Researcher: The target is arsenate reductase from Oxalobacteraceae.

Target sequence: MNTDITIYHNPRCTKSREALALLEQYSAQNKLQLHVIDYQKTPLTLAQLQAIQSQLATTVSSMVRDNEAEYAELNLAQADDVALLDAIAAHPKLLQRPIVVYRNRAVIGRPPELVHALFD

Starting minibinder: MSEEEREILKRVIQRIEVIIESYEIYEKGELEPEEDPESLKNFIIGRIAFLAELIKNFIEEHQ

Computed backbone of the complex, before any changes:
Amino acid sequence: MNTDITIYHNPRCTKSREALALLEQYSAQNKLQLHVIDYQKTPLTLAQLQAIQSQLATTVSSMVRDNEAEYAELNLAQADDVALLDAIAAHPKLLQRPIVVYRNRAVIGRPPELVHALFD
Amino acid sequence: MSEEEREILKRVIQRIEVIIESYEIYEKGELEPEEDPESLKNFIIGRIAFLAELIKNFIEEHQ
Repeated sequence: MNTDITIYHNPRCTKSREALALLEQYSAQNKLQLHVIDYQKTPLTLAQLQAIQSQLATTVSSMVRDNEAEYAELNLAQADDVALLDAIAAHPKLLQRPIVVYRNRAVIGRPPELVHALFD
Repeated sequence: MSEEEREILKRVIQRIEVIIESYEIYEKGELEPEEDPESLKNFIIGRIAFLAELIKNFIEEHQ
């Protein structure tokens, strides 16, 4: 459908800010629209998380921050993929960030320079 | 208002919202423990500079 870039952003996170700055430069140079979503204010649904997981083509565990209190409290080390995604939907702080989506592909920008892989 | 003008205004509003949100975090000291406030301040300044260029380029293209 579209050539828009989406970043799921946390302004408190240096890597998320660095990725956003790289994407702003790239999108301006290439005349692409960039959408910035604060995923803690606008939580992702299970369906959106499943789509992102498919676009990342990686494990669900890579989408989860295991250093958040909710990870231990909800016993997520023992959870299957659906339970992990449900937990992220209910507790947005659990989402690993930044996530950048472009043309049905996605990356986790850790380090931020990985965002360049979307545009090769 | 043309569709192009509407689209640029939407981008400007979104960028302003990012700047305001970042400034509020800076002002309230809500950075995560390993974060450097100077890094956040420089990010805010960079976003303002980017926004100024976005607007300037649009005006120059549509004079």

Modeller: All structures and binding effects here are computed predictions, not measurements.

Researcher: Explain what the binder edit Gln14Thr does to binding.

Modeller: It leaves predicted binding about unchanged, so the starting design remains our reference. Gln14, in the binder's first helix, lies against target His35 and Val36; the shorter threonine reaches only Val36. Elsewhere, the binder gains contacts with target Leu20 and Cys13 but loses a hydrogen bond to Leu34, changes that may cancel out.

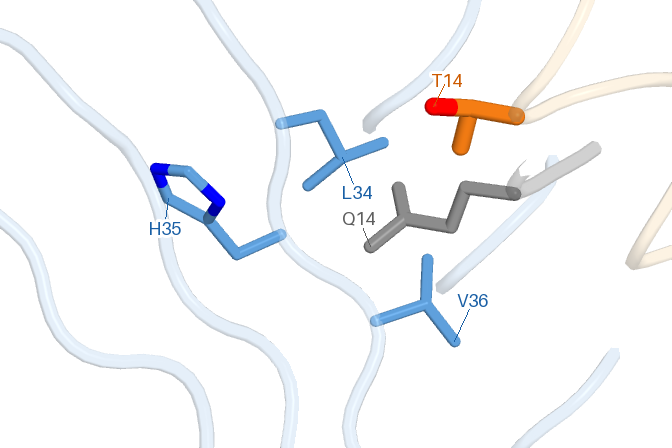
Gln14Thr, with the old side chain gray, the new one orange, and target Leu34, His35 and Val36 blue. Here and below, any dashes link polar atoms that lie close in one sampled model; the description keeps to bonds found in a majority of the models.

Researcher: Does Leu31Trp leave binding intact?

Modeller: No, it is predicted to impair binding. Leu31, in the binder's loop, only grazes target Arg17, and with tryptophan there is no reliable bound arrangement. The bulky ring may be hard to accommodate there.

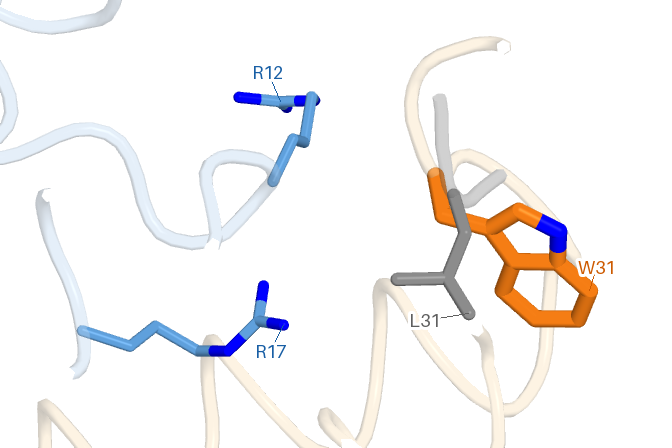
Leu31Trp with target Arg12 and Arg17.

Researcher: What's the effect of Gln14Val + Ile25Asp + Phe43Glu?

Modeller: Negative, with a large predicted loss. In the reference, binder Gln14 meets target His35 and Val36, Ile25 in the same helix meets Pro11 and Arg12, and Phe43 in the second helix meets Arg17 and Leu20. The edited binder cannot be placed confidently. Replacing two hydrophobic contacts with carboxylates, which are costly to bury, is a plausible cause, but no edit is isolated.

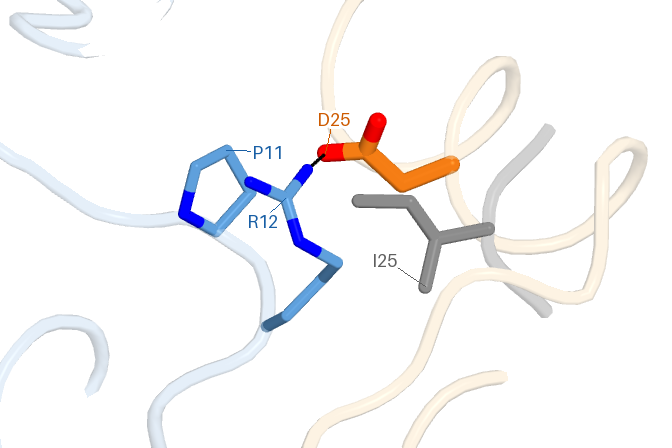
Ile25Asp with target Pro11 and Arg12.

Researcher: Say whether Glu60Lys hurts or helps binding.

Modeller: Neither, by prediction, so the reference stands. This second-helix position makes no lasting target contact with either charge. Binder Arg15 loses its hydrogen bond to target Leu34, and binder Glu35 its salt bridge to target Arg17, at no evident cost.

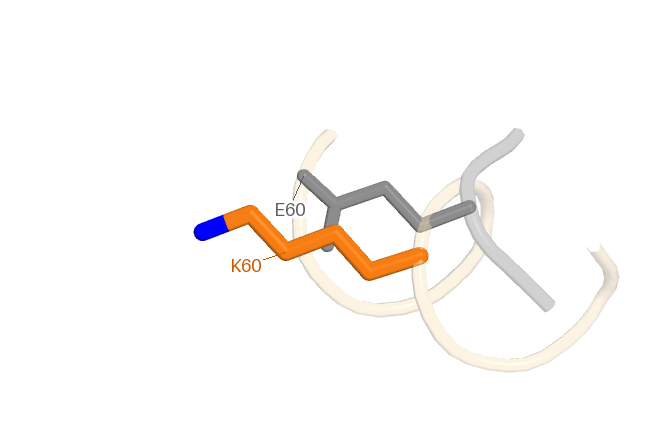
Glu60Lys, with no target residue near enough to draw.

Researcher: If Arg11Ser + Glu21Trp + Phe43Thr were adopted, would it be worth keeping?

Modeller: Yes, predicted binding improves greatly, and this design becomes the reference. In the binder's first helix, Glu21 touches target Pro11 and pairs with Lys41, but sits near the like-charged Asp38. Tryptophan instead rests against target His9, Pro11 and Asp38, plausibly replacing repulsion with broad packing.

Binder Thr43 gives up phenylalanine's contact with target Leu20 but adds a hydrogen bond to Arg17, while binder position 11 loses only a marginal touch on target Gln33. Elsewhere, binder Gln14 gains a hydrogen bond to the target's Leu34 backbone, and binder Glu30 gains a salt bridge and hydrogen bond with target Arg12. This design alone cannot apportion the credit.

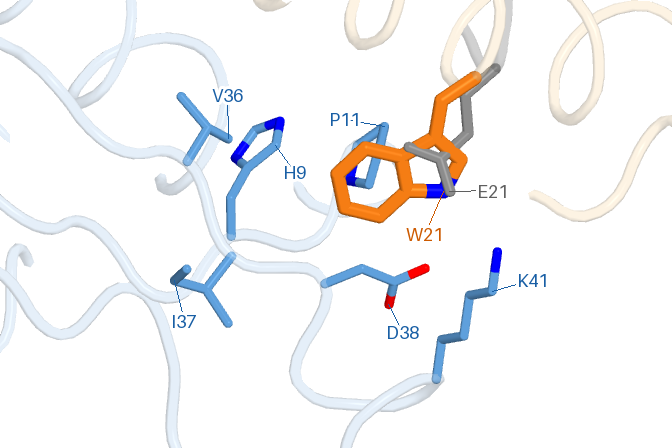
Glu21Trp with target His9, Pro11, Asp38 and Lys41.

Researcher: What about Arg15Thr? Worth it?

Modeller: Probably, yes. A gain in binding is predicted, and the edit joins the reference. Arg15, in the binder's first helix, forms a salt bridge with target Glu24, whereas threonine has no persistent target contact. Binder Arg47 also loses a hydrogen bond to the target's Arg17 backbone. These losses don't explain the gain.

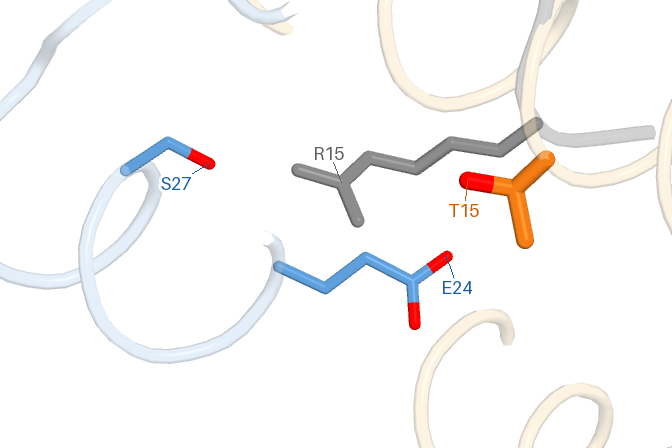
Arg15Thr with target Glu24 and Ser27.

Researcher: Explain what Trp21Glu does to binding.

Modeller: It severely impairs predicted binding. Without the ring against target His9, Pro11 and Asp38, no dependable complex emerges. This reversal isolates binder Trp21 as important in the reference, probably because glutamate offers less packing surface and returns a negative charge to the vicinity of Asp38.

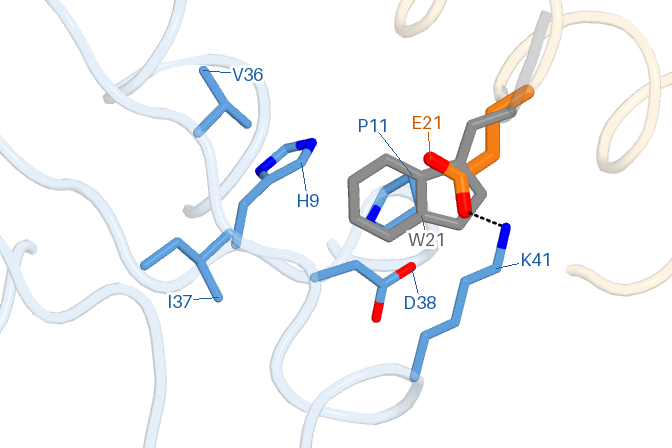
Trp21Glu with target His9, Pro11, Asp38 and Lys41.

Researcher: Does Glu7Arg leave binding intact?

Modeller: Yes, and it is predicted to improve it, making this design the reference. Glu7, early in the binder's first helix, only brushes target Gln33. Arginine lies along target Lys31, Leu32 and Gln33 and hydrogen-bonds to the Leu32 backbone. Its long chain and hydrogen-donating tip seem to suit this loop. Binder Glu4 meanwhile trades its salt bridge with target Lys31 for packing.

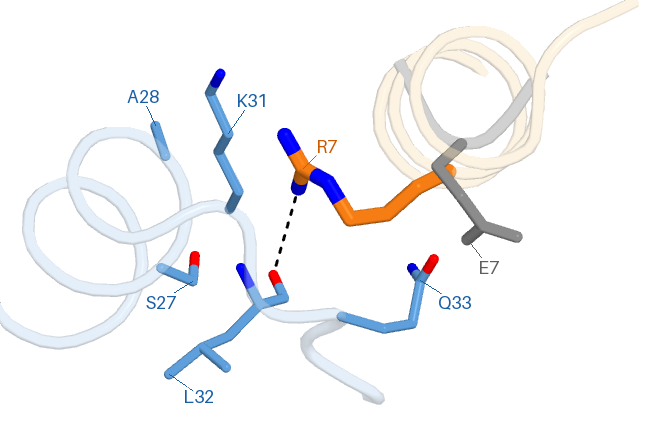
Glu7Arg with target Lys31, Leu32 and Gln33.

Researcher: What's the effect of Gln14Thr on this reference?

Modeller: Neutral, in the prediction, so Gln14 stays. Threonine keeps the contact with target Val36 but gives up His35 and the hydrogen bonds to the Leu34 and Val36 backbone. Such bonds may bring little net benefit, since the same groups can bond to water instead.

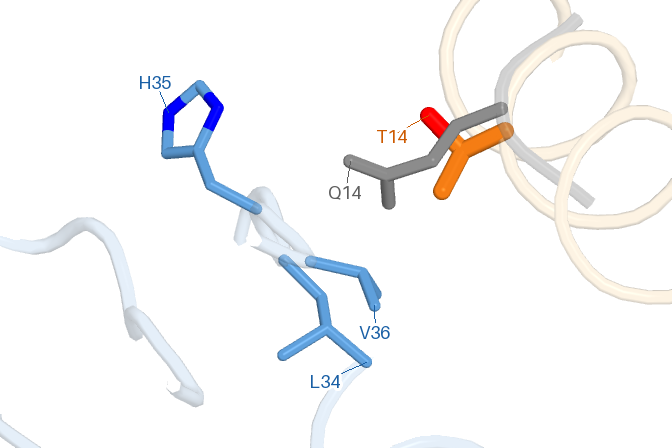
Gln14Thr with target Leu34, His35 and Val36.

Researcher: Does Glu4Gln hurt or help?

Modeller: Neither; expected binding is about the same, and the reference keeps Glu4. Both side chains rest against target Lys31 from the start of the binder's first helix, so the charge appears dispensable. Binder Arg7 also loses its hydrogen bond to target Leu32, without an apparent penalty.

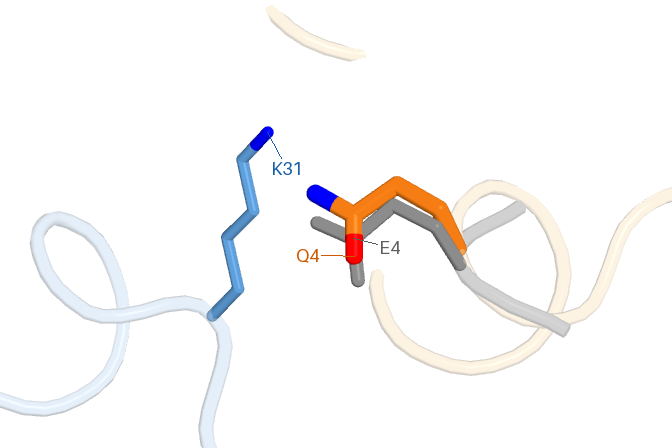
Glu4Gln with target Lys31.

Researcher: Would Glu30Ile be worth keeping for binding purposes?

Modeller: No, modelled binding declines with it. Glu30, in the binder's loop, forms a salt bridge with target Arg12. Isoleucine hardly reaches that arginine and cannot pair with its charge, which probably accounts for the decline.

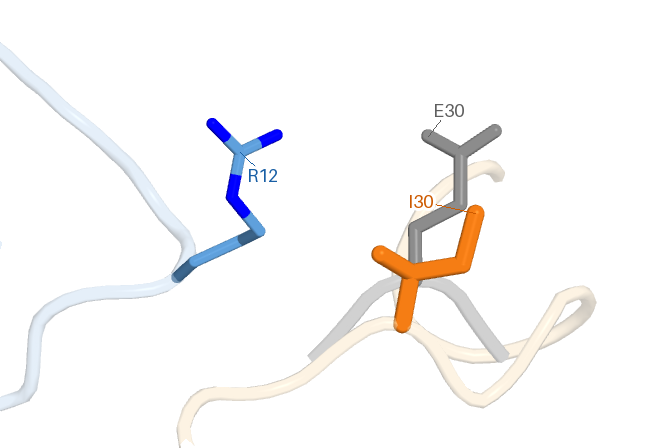
Glu30Ile with target Arg12.

Researcher: How about Arg7Asp + Gln14Thr + Trp21Thr? Worth it?

Modeller: Probably not; binding is predicted to fall sharply, and the binder's placement becomes uncertain. The edits shorten the side chains that meet the target's Lys31 to Gln33 loop, its Leu34 to Val36 strand, and its His9, Pro11 and Asp38 patch. Gln14Thr alone is neutral, so suspicion falls on the other two, whose effects can't be separated here.

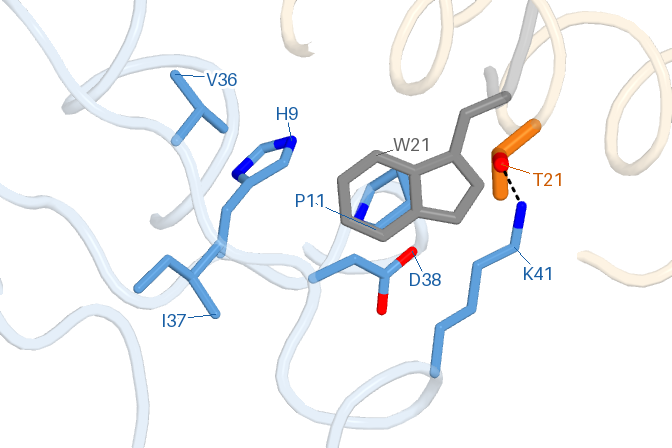
Trp21Thr with target His9, Pro11, Asp38 and Lys41.

Researcher: Explain what Trp21Ile does to binding.

Modeller: It weakens predicted binding. Where tryptophan sits against target His9, Pro11 and Asp38, isoleucine merely skims Pro11, Asp38 and Lys41. Hydrophobicity alone seems insufficient; this patch probably needs the reach and flat face of the ring.

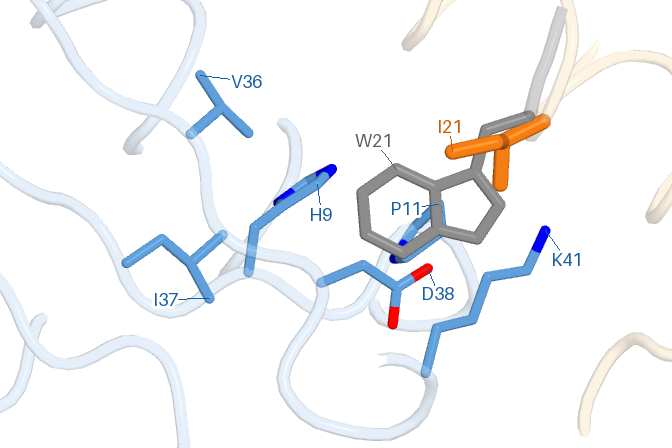
Trp21Ile with target His9, Pro11, Asp38 and Lys41.

Researcher: Does Arg7His leave binding intact?

Modeller: No, computed binding drops. Histidine still contacts target Lys31, Leu32 and Gln33, and binder Glu4 regains its salt bridge with Lys31, but the hydrogen bond to the Leu32 backbone disappears. Glu4Gln loses that bond harmlessly, so arginine's length or positive charge may also matter.

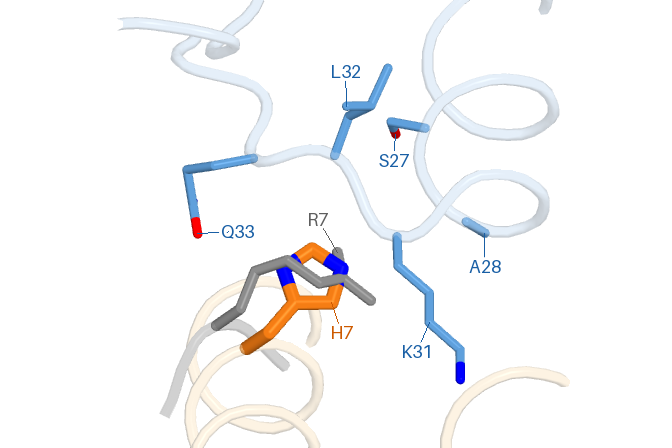
Arg7His with target Lys31, Leu32 and Gln33.

Researcher: What's the effect of Leu40Val?

Modeller: Negative, according to the prediction. Leu40, in the binder's second helix, leans against target Arg17. Valine, a carbon shorter, scarcely meets it, suggesting that this position needs leucine's reach.

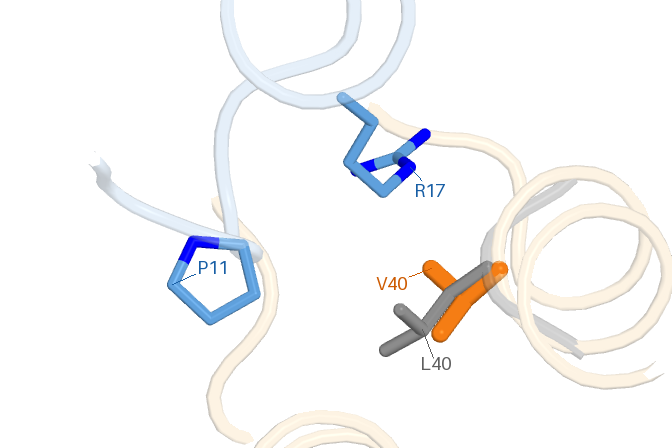
Leu40Val with target Pro11 and Arg17.

Researcher: Say whether Arg7Tyr hurts or helps binding.

Modeller: It hurts predicted binding. Tyrosine keeps contact with target Lys31, Leu32 and Gln33, but hydrogen-bonds to the backbone of Ser27 instead of Leu32. Binder Glu4 switches from packing against target Lys31 to a salt bridge with it. As with histidine, a ring seems a poor substitute for flexible, charged arginine, though the contacts don't settle why.

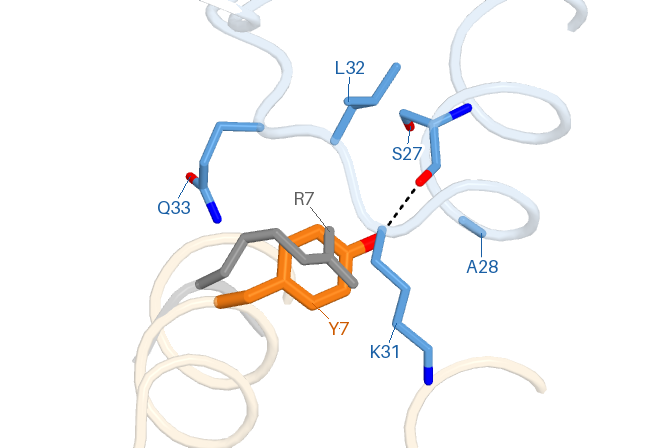
Arg7Tyr with target Ser27, Lys31, Leu32 and Gln33.

Researcher: Which design is best overall?

Modeller: The one carrying Glu7Arg + Arg11Ser + Arg15Thr + Glu21Trp + Phe43Thr. It is predicted to bind far better than the start, with a confidently modelled interface.

Final sequence: MSEEERRILKSVIQTIEVIIWSYEIYEKGELEPEEDPESLKNTIIGRIAFLAELIKNFIEEHQ

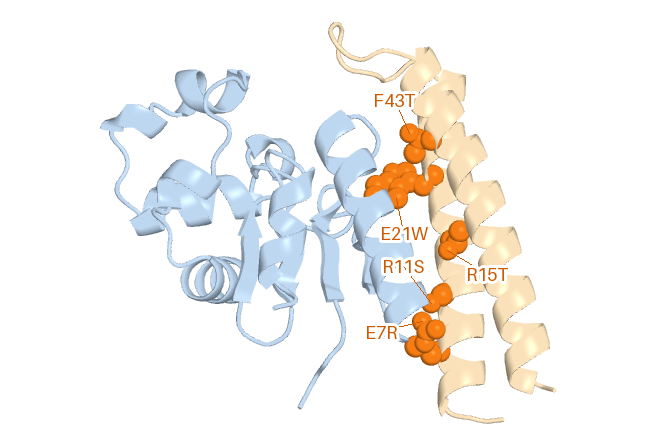
The final complex, with the target pale blue, the binder pale orange and side chains that differ from the start as orange spheres.

Researcher: What does this target want from a binder?

Modeller: On the binder's first helix, the predictions favor tryptophan at 21, spread over target His9, Pro11 and Asp38, and arginine at 7, along the target's Lys31 to Gln33 loop. They also favor an acidic Glu30 opposite target Arg12 and the hydrophobic reach of Leu40 against target Arg17. Binder Glu35, Ser39 and Thr43 give that arginine polar partners, and binder Arg47 pairs with target Glu24, though none of these is tested alone.

Threonine is preferred to arginine at binder position 15, while positions 4, 14 and 60 tolerate the edits tried. The predictions argue against smaller or acidic residues at 21, rings or glutamate at 7, isoleucine at 30, tryptophan at 31, valine at 40 and, more tentatively, acids at 25 and 43 together.